Interviewer: What surface does the binder cover on this target, the Activator of Hsp90 ATPase homologue 1/2-like C-terminal domain-containing protein from Micrococcales?

Target: MTTTNEPAVIDDAAFQVTRTIRIAAPRERVWAALTEEDLIARWFPQRASLPDAHAGTEGTFTFDGYGDIPVRVDESEEPHVFAYTWGTPGEPLAPDNSTQVRFTLAADGDATVLTVVETGFERLADPSGAMRGNREGWTSELDKLVAFAEAGVAAGSPTS

Starting binder: PLSRIKRILREYAEDYYPTLEEFLESIPDDESAEDVIERLKKFMKKNNFNPMAAYRLLKEVRQ

Computed backbone of the complex, before any changes:
Amino acid sequence: MTTTNEPAVIDDAAFQVTRTIRIAAPRERVWAALTEEDLIARWFPQRASLPDAHAGTEGTFTFDGYGDIPVRVDESEEPHVFAYTWGTPGEPLAPDNSTQVRFTLAADGDATVLTVVETGFERLADPSGAMRGNREGWTSELDKLVAFAEAGVAAGSPTS
Amino acid sequence: PLSRIKRILREYAEDYYPTLEEFLESIPDDESAEDVIERLKKFMKKNNFNPMAAYRLLKEVRQ
């Protein structure tokens, strides 16, 4: 059952970046890694502020040296759908400065199949560049999510 | 120095963000690396760069 997850791909016709990966961890563990601010910061931005994972909740993802990315949760159906809009540091979210990220989780025995779809690139100044950048980003960052979730992150209690 | 930063920017422009060519062409030969990096941050924000790409590019140019 050892797998090497394929990299993210661009769907040019749909202006989307997608990736499907298999994670040897149950959906509840993967859900926590996507939605709890301290766990998001273990694999993704250097810091995350997300007070809860309900639709409408606003937060930030901080990328050191670049800035605080505004985030708004669009969908949250634990443990199988989590989606948000994220944008550009220092600007309120707007259609021409943001994209939508949607994670879906499906059980596959004791493992999870996670699919990410990012959309909305057609409204940005440079859709092709943004899709290529996000293809590389989801490839590298979701590999970190896999490593984090599989290392038994759910065995640890929250510690500060 | 500046020549290393320009090389990194050209690679990113070719691979990901053609709009970086515009920024690259704007860099005078005598601009400091620190000033180029700060202008690059502003350019990326103005052009809605993906934050993971922006983070990695900034890390590379600052090395």
């Amino acid at each position: 059952m050892t797998t090497t997850n394929e990299p993210a791909v661009i769907d040019d016709a749909a202006f989307q970046v997608t990736r499907t990966i298999r994670i040897a961890a149950p959906r509840e563990r993967v859900w926590a890694a996507l939605t709890e601010e301290d766990l998001i910061a273990r694999w993704f931005p250097q810091r995350a502020s997300l007070p809860d994972a309900h639709a409408g909740t606003e937060g930030t993802f901080t990328f050191d040296g670049y800035g605080d990315i505004p985030v708004r949760v669009d969908e949250s159906e634990e443990p199988h759908v989590f989606a948000y809009t994220w944008g550009t540091p220092g600007e309120p979210l707007a259609p021409d400065n943001s994209t939508q990220v949607r994670f879906t989780l499906a059980a596959d025995g004791d493992a999870t199949v996670l699919t990410v779809v990012e959309t909305g690139f057609e409204r940005l100044a440079d859709p092709s560049g943004a899709m290529r950048g996000n293809r590389e980003g989801w490839t590298s960052e979701l590999d970190k999510l896999v490593a984090f979730a599989e290392a038994g992150v759910a065995a640890g209690s929250p510690t500060s | 120095p500046l020549s290393r930063i320009k090389r990194i920017l050209r690679e990113y422009a070719e691979d990901y963000y053609p709009t970086l060519e515009e920024f690259l062409e704007s860099i005078p030969d005598d601009e400091s690396a620190e000033d180029v990096i700060e202008r690059l941050k502003k350019f990326m924000k103005k052009n809605n760069f993906n934050p993971m790409a922006a983070y990695r590019l900034l890390k590379e140019v600052r090395q």

Designer: It covers a helical stretch from target G129 to E141, strand residues F63, Y66, I69 and W86, and nearby loops. All structures and binding effects here are model predictions, not experimental findings.

Interviewer: The starting binder is our template. What about P18A with N48L? Loop residue N48 hydrogen-bonds to target T88 and packs against L124, while P18 grazes target R132.

Designer: Predicted binding is reduced. L48 lies against target T88, N97 and L124 but cannot hydrogen-bond, which may be the cost, though A18 also loses its contact.

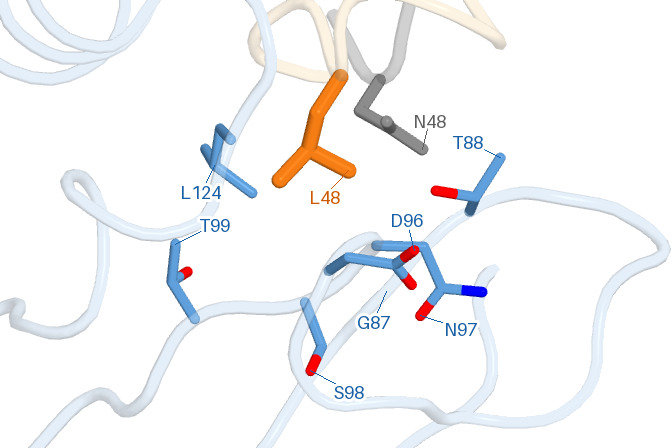
N48L near target T88, N97 and L124, with the old side chain gray, the new one orange and target residues blue. In every panel, a dashed line is a polar contact in that particular model; the text goes by what most predictions agree on, which may be fewer bonds.

Interviewer: And Y17L with K45M? Loop residue Y17 rests on target G129 and G133, and K45, in helix 3, on target Y66 and P89.

Designer: Predicted binding is essentially unchanged, so the template stays. L17 keeps only G129, while M45 retains both partners, probably because methionine resembles lysine's flexible stem.

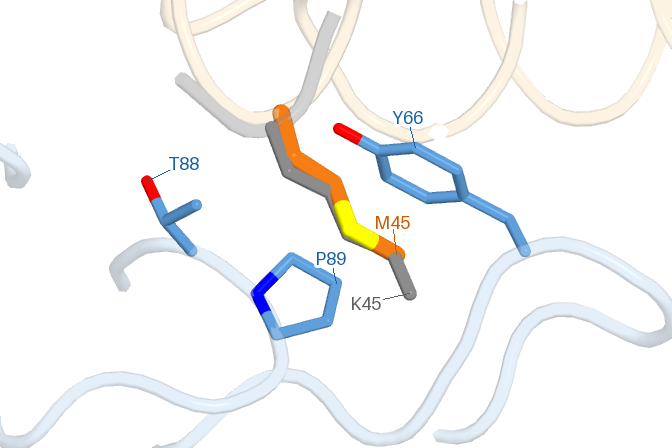
K45M beside target Y66, T88 and P89.

Interviewer: T19R with M44W? T19 brushes target D126, and M44, in helix 3, leans on target Y66.

Designer: This pair is predicted to destabilize the complex greatly, leaving no reliable binding arrangement. Tryptophan may crowd Y66, but either edit could be responsible.

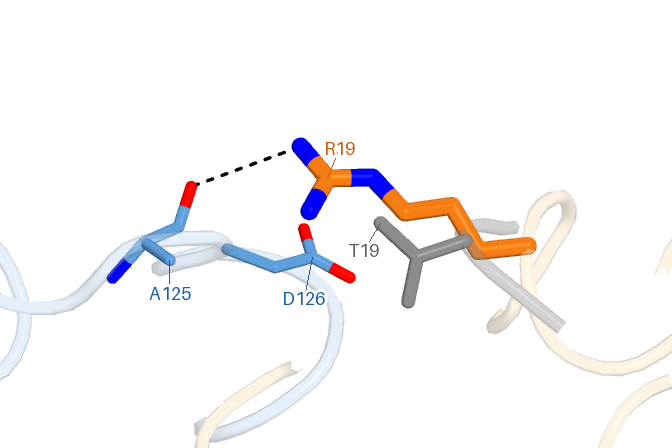
T19R near target A125 and D126.

Interviewer: Y17W alone, where tyrosine covers target G129 and G133?

Designer: That reduces predicted binding. W17 holds only G129. Leucine loses G133 too without a net penalty, so the larger ring's fit may be the problem.

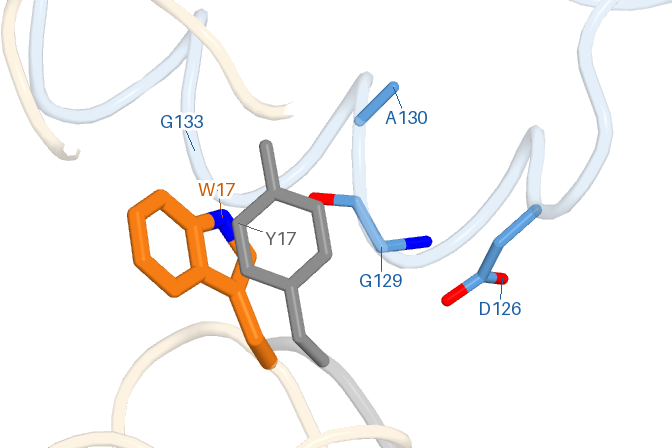
Y17W beside target G129, A130 and G133.

Interviewer: R62Y, in helix 4, where arginine just reaches target G65?

Designer: There is little change in predicted binding, and the template stands. Y62 has no lasting contact. Binder T19 gains a hydrogen bond to target D126 while binder K41 loses one to target G65, perhaps an even trade.

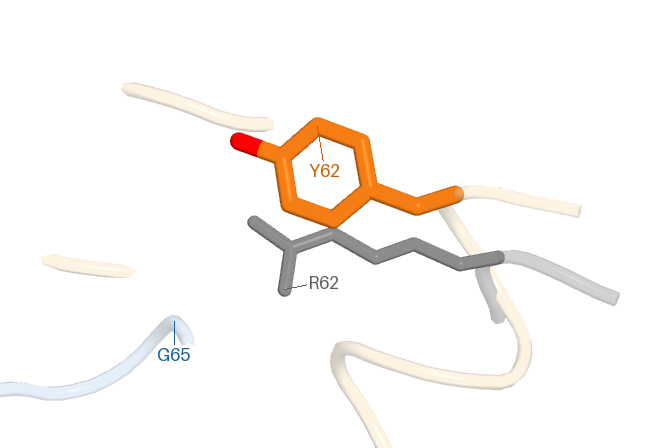
R62Y near target G65.

Interviewer: F49M with R56V? F49 skims target Y66, and R56, in helix 4, hydrogen-bonds to target S140.

Designer: Predicted binding is reduced. M49 still skims Y66, but valine cannot replace arginine's bond, a plausible cause. Binder K41 also loses its bond to target G65.

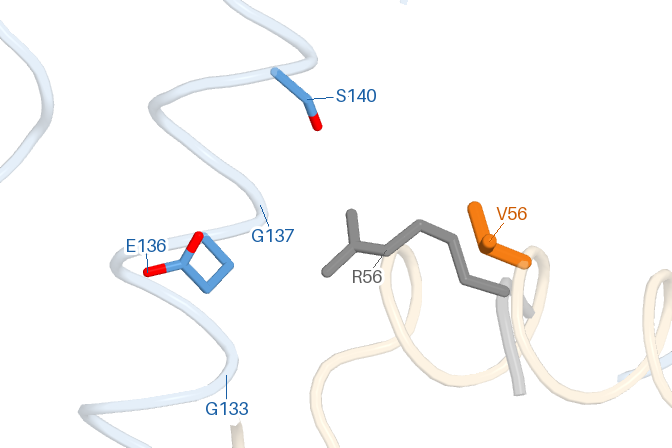
R56V near target E136, G137 and S140.

Interviewer: M44A with Y55A? M44 contacts target Y66, and Y55, in helix 4, spreads over target Q46, F63 and D64.

Designer: Predicted binding is improved, making this mutant the template. A44 still meets Y66, and A55 keeps only F63. The contacts don't explain the gain, though smaller side chains might let the helices settle better.

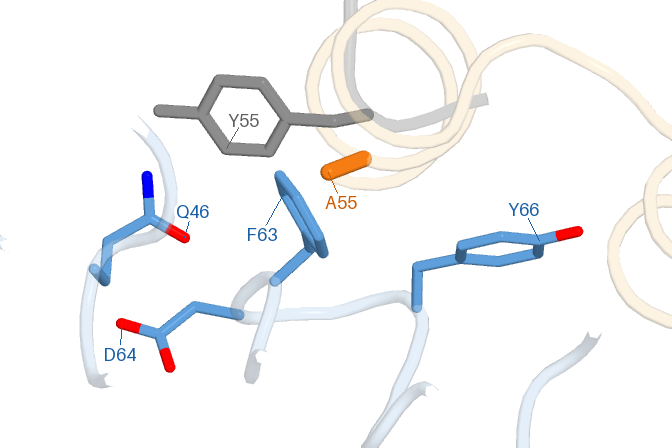
Y55A beside target Q46, F63 and D64.

Interviewer: K41R with K45I, both in helix 3? K41 now packs against target Y66 and bonds to its backbone. K45 touches target Y66, T88 and P89, bonding to the P89 backbone.

Designer: They are predicted to destabilize the complex. R41 preserves lysine's contacts, whereas I45 loses T88 and the hydrogen bond. That suggests branched, nonpolar isoleucine suits this loop poorly, though it isn't tested alone.

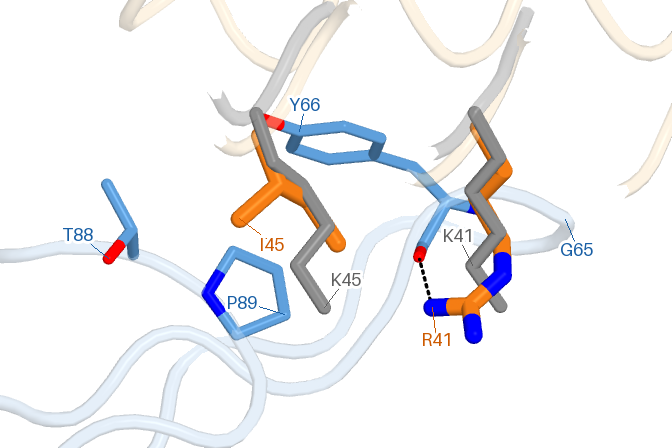
K45I and K41R near target G65, Y66, T88 and P89.

Interviewer: N48G, where asparagine sits against target L124?

Designer: Predicted binding is sharply reduced. G48 only grazes target A130 and N134. Removing the side chain probably costs packing and loosens the binder's loop.

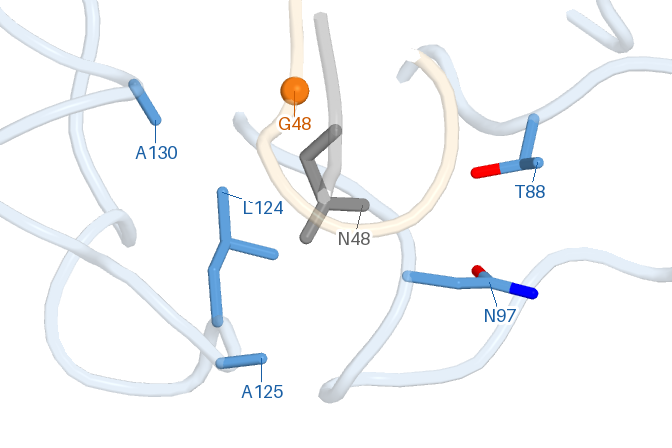
N48G near target T88, L124 and A130.

Interviewer: N47R with N48L? N47 lightly touches target D126, and N48 contacts target L124.

Designer: A large destabilization of the complex is predicted. The binder shifts, leaving R47 without a steady partner and L48 brushing target Y66. Binder F49 moves onto target G87, N97 and S98, apparently poor compensation for packing lost at target Y66 and G133.

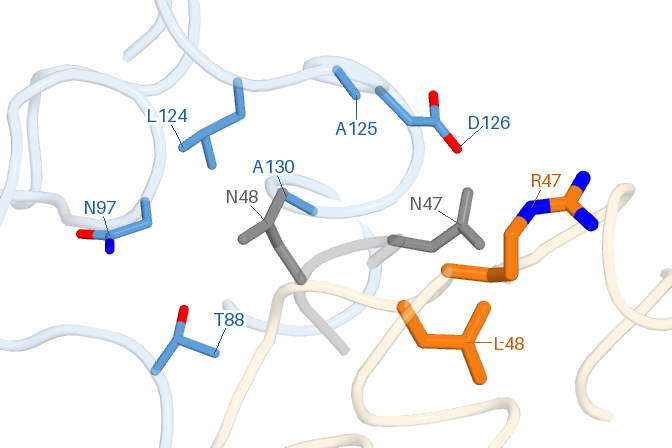
N48L and N47R near target T88, L124 and D126.

Interviewer: P51R with R62Y? P51, in helix 4, nestles among target F63, Y66, I69 and W86, and R62 now bonds to the target G65 backbone.

Designer: Predicted binding is drastically reduced, and the binder's placement becomes uncertain. R62Y is neutral on the earlier template, so I suspect the long, charged arginine in that hydrophobic pocket.

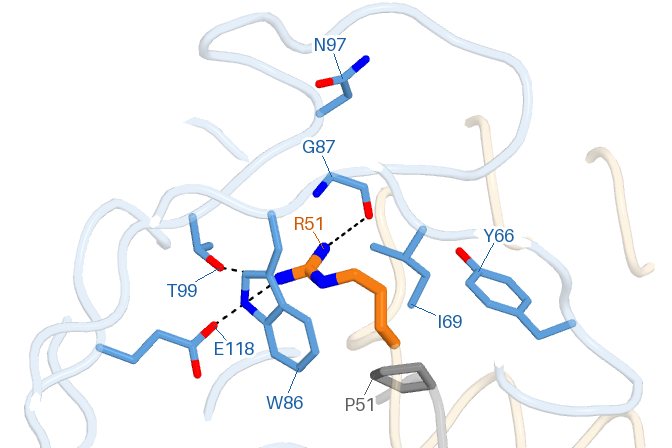
P51R near target Y66, I69 and W86.

Interviewer: Y17H with A55V? Y17 lies on target G133, and A55 on target F63.

Designer: Together they are predicted to destabilize the complex severely, with no dependable docking position. Histidine offers less hydrophobic surface and valine is less comfortable in helices, but their effects can't be separated.

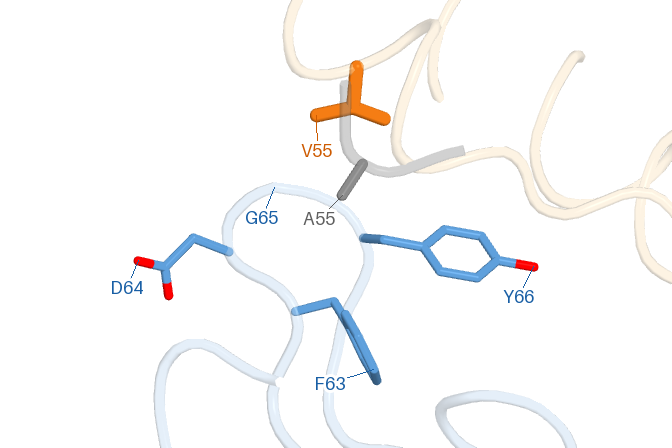
A55V near target F63 and Y66, with the mutant overlaid on the template's pose.

Interviewer: D15R in helix 1 with A53T in helix 4? Neither old residue steadily touches the target.

Designer: Predicted binding is improved, and both enter the template. Neither new residue makes steady contact, so the cause is unclear. Replacing a negative charge with a positive one near target E136 might help.

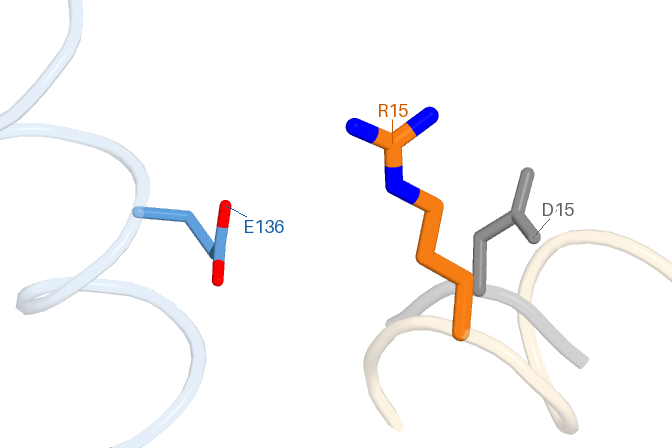
D15R near target E136.

Interviewer: E21R with N48G? E21 has no regular partner, while N48 bonds to target T88 and packs against L124.

Designer: Predicted binding is greatly reduced. R21 finds no partner either, and G48 merely skims target L124 and A130. Glycine is the likely cause, given its earlier effect alone.

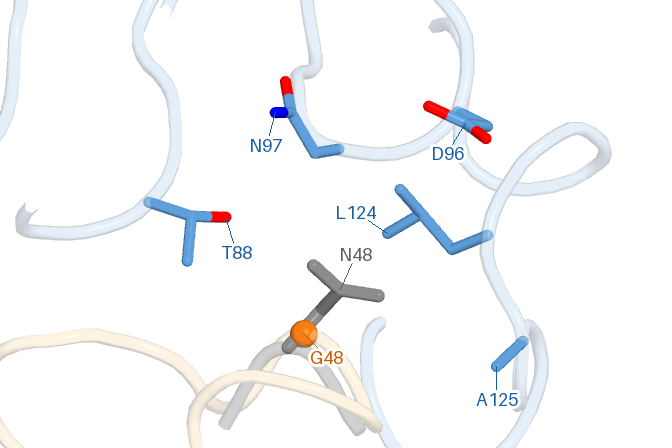
N48G near target T88, N97 and L124.

Interviewer: N50T? This loop asparagine touches target G133 and hydrogen-bonds to N134.

Designer: It is predicted to stabilize the complex and joins the template. T50 keeps the bond and packs against target A130 and N134, likely helped by its methyl group. The backbones of binder R15 and Y16 gain bonds to target R132, although those of binder A44 and K45 lose theirs to target Y66.

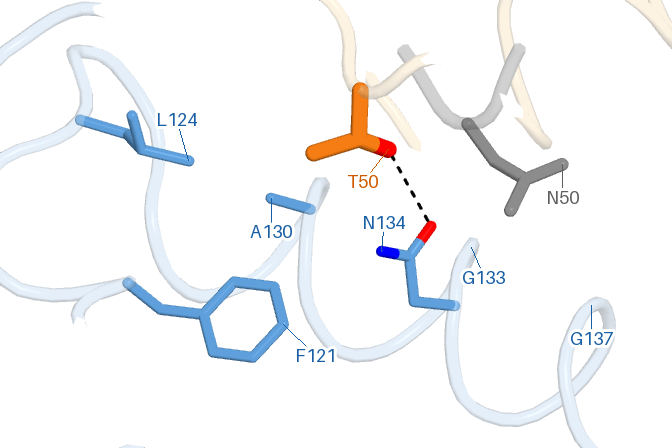
N50T beside target A130, G133 and N134.

Interviewer: K41R with N48Q? K41 rests on target Y66, and N48 bonds to target T88 and touches N97.

Designer: Predicted binding is improved, so both carry forward. R41 adds a bond to the Y66 backbone. Q48 bonds to the backbones of target D96 and A125 and packs against L124. Glutamine's extra reach may let it bridge those loops, though either edit could supply the gain.

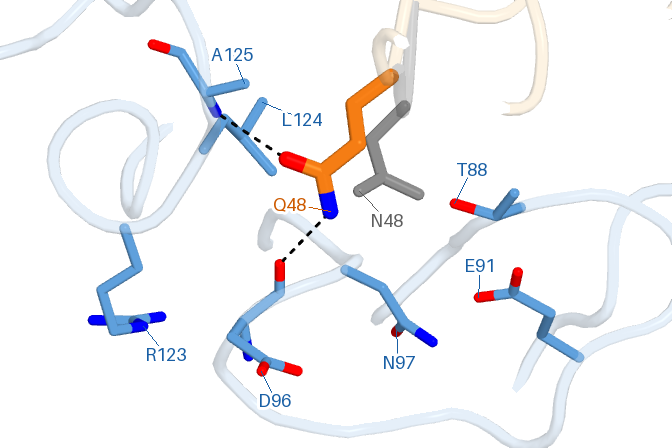
N48Q among target D96, L124 and A125.

Interviewer: L58G, in helix 4, where leucine packs against target Y66?

Designer: This is predicted to destabilize the complex strongly. G58 only brushes target G65. Glycine removes the hydrophobic cover for Y66 and probably weakens the helix.

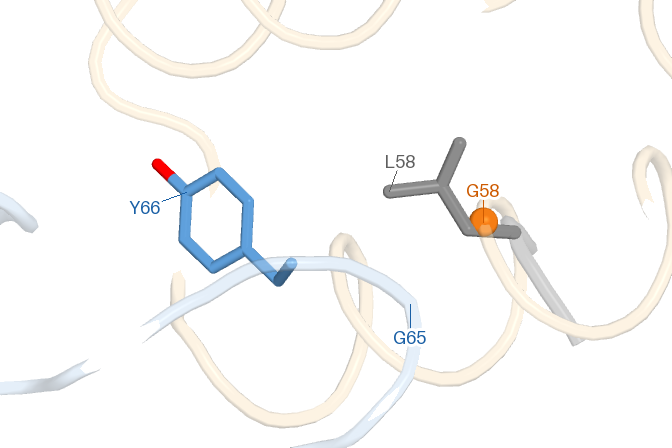
L58G near target G65 and Y66.

Interviewer: Which design is best overall?

Designer: The template carrying D15R, K41R, M44A, N48Q, N50T, A53T and Y55A. Its predicted binding is greatly improved over the start, with a confidently modelled interface.

Final binder: PLSRIKRILREYAERYYPTLEEFLESIPDDESAEDVIERLRKFAKKNQFTPMTAARLLKEVRQ

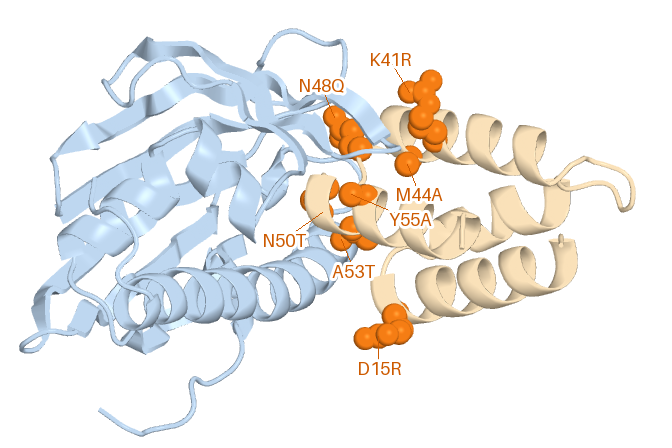
The final complex, with the target pale blue, the binder pale orange and side chains that differ from the start as orange spheres.

Interviewer: What does this target want from a binder?

Designer: The predictions favor a hydrophobic core from helix 4: compact P51 against target F63, I69 and W86, flexible M52 against target F44, W86 and W138, and A54 and L58 against target Y66. Alanines at binder positions 44 and 55 are favored as a pair, and Y17 suits the target helix around G129.

Around that core, they favor hydrogen-bonding side chains: binder T50 to target N134, R56 to S140, and R41, K45, Q48 and R62 to the target's backbone. They disfavor glycine at binder positions 48 and 58 and tryptophan at 17. Less certainly, since these come only in pairs, they argue against leucine at 48, arginine at 51, tryptophan at 44, isoleucine at 45 and valine at 56.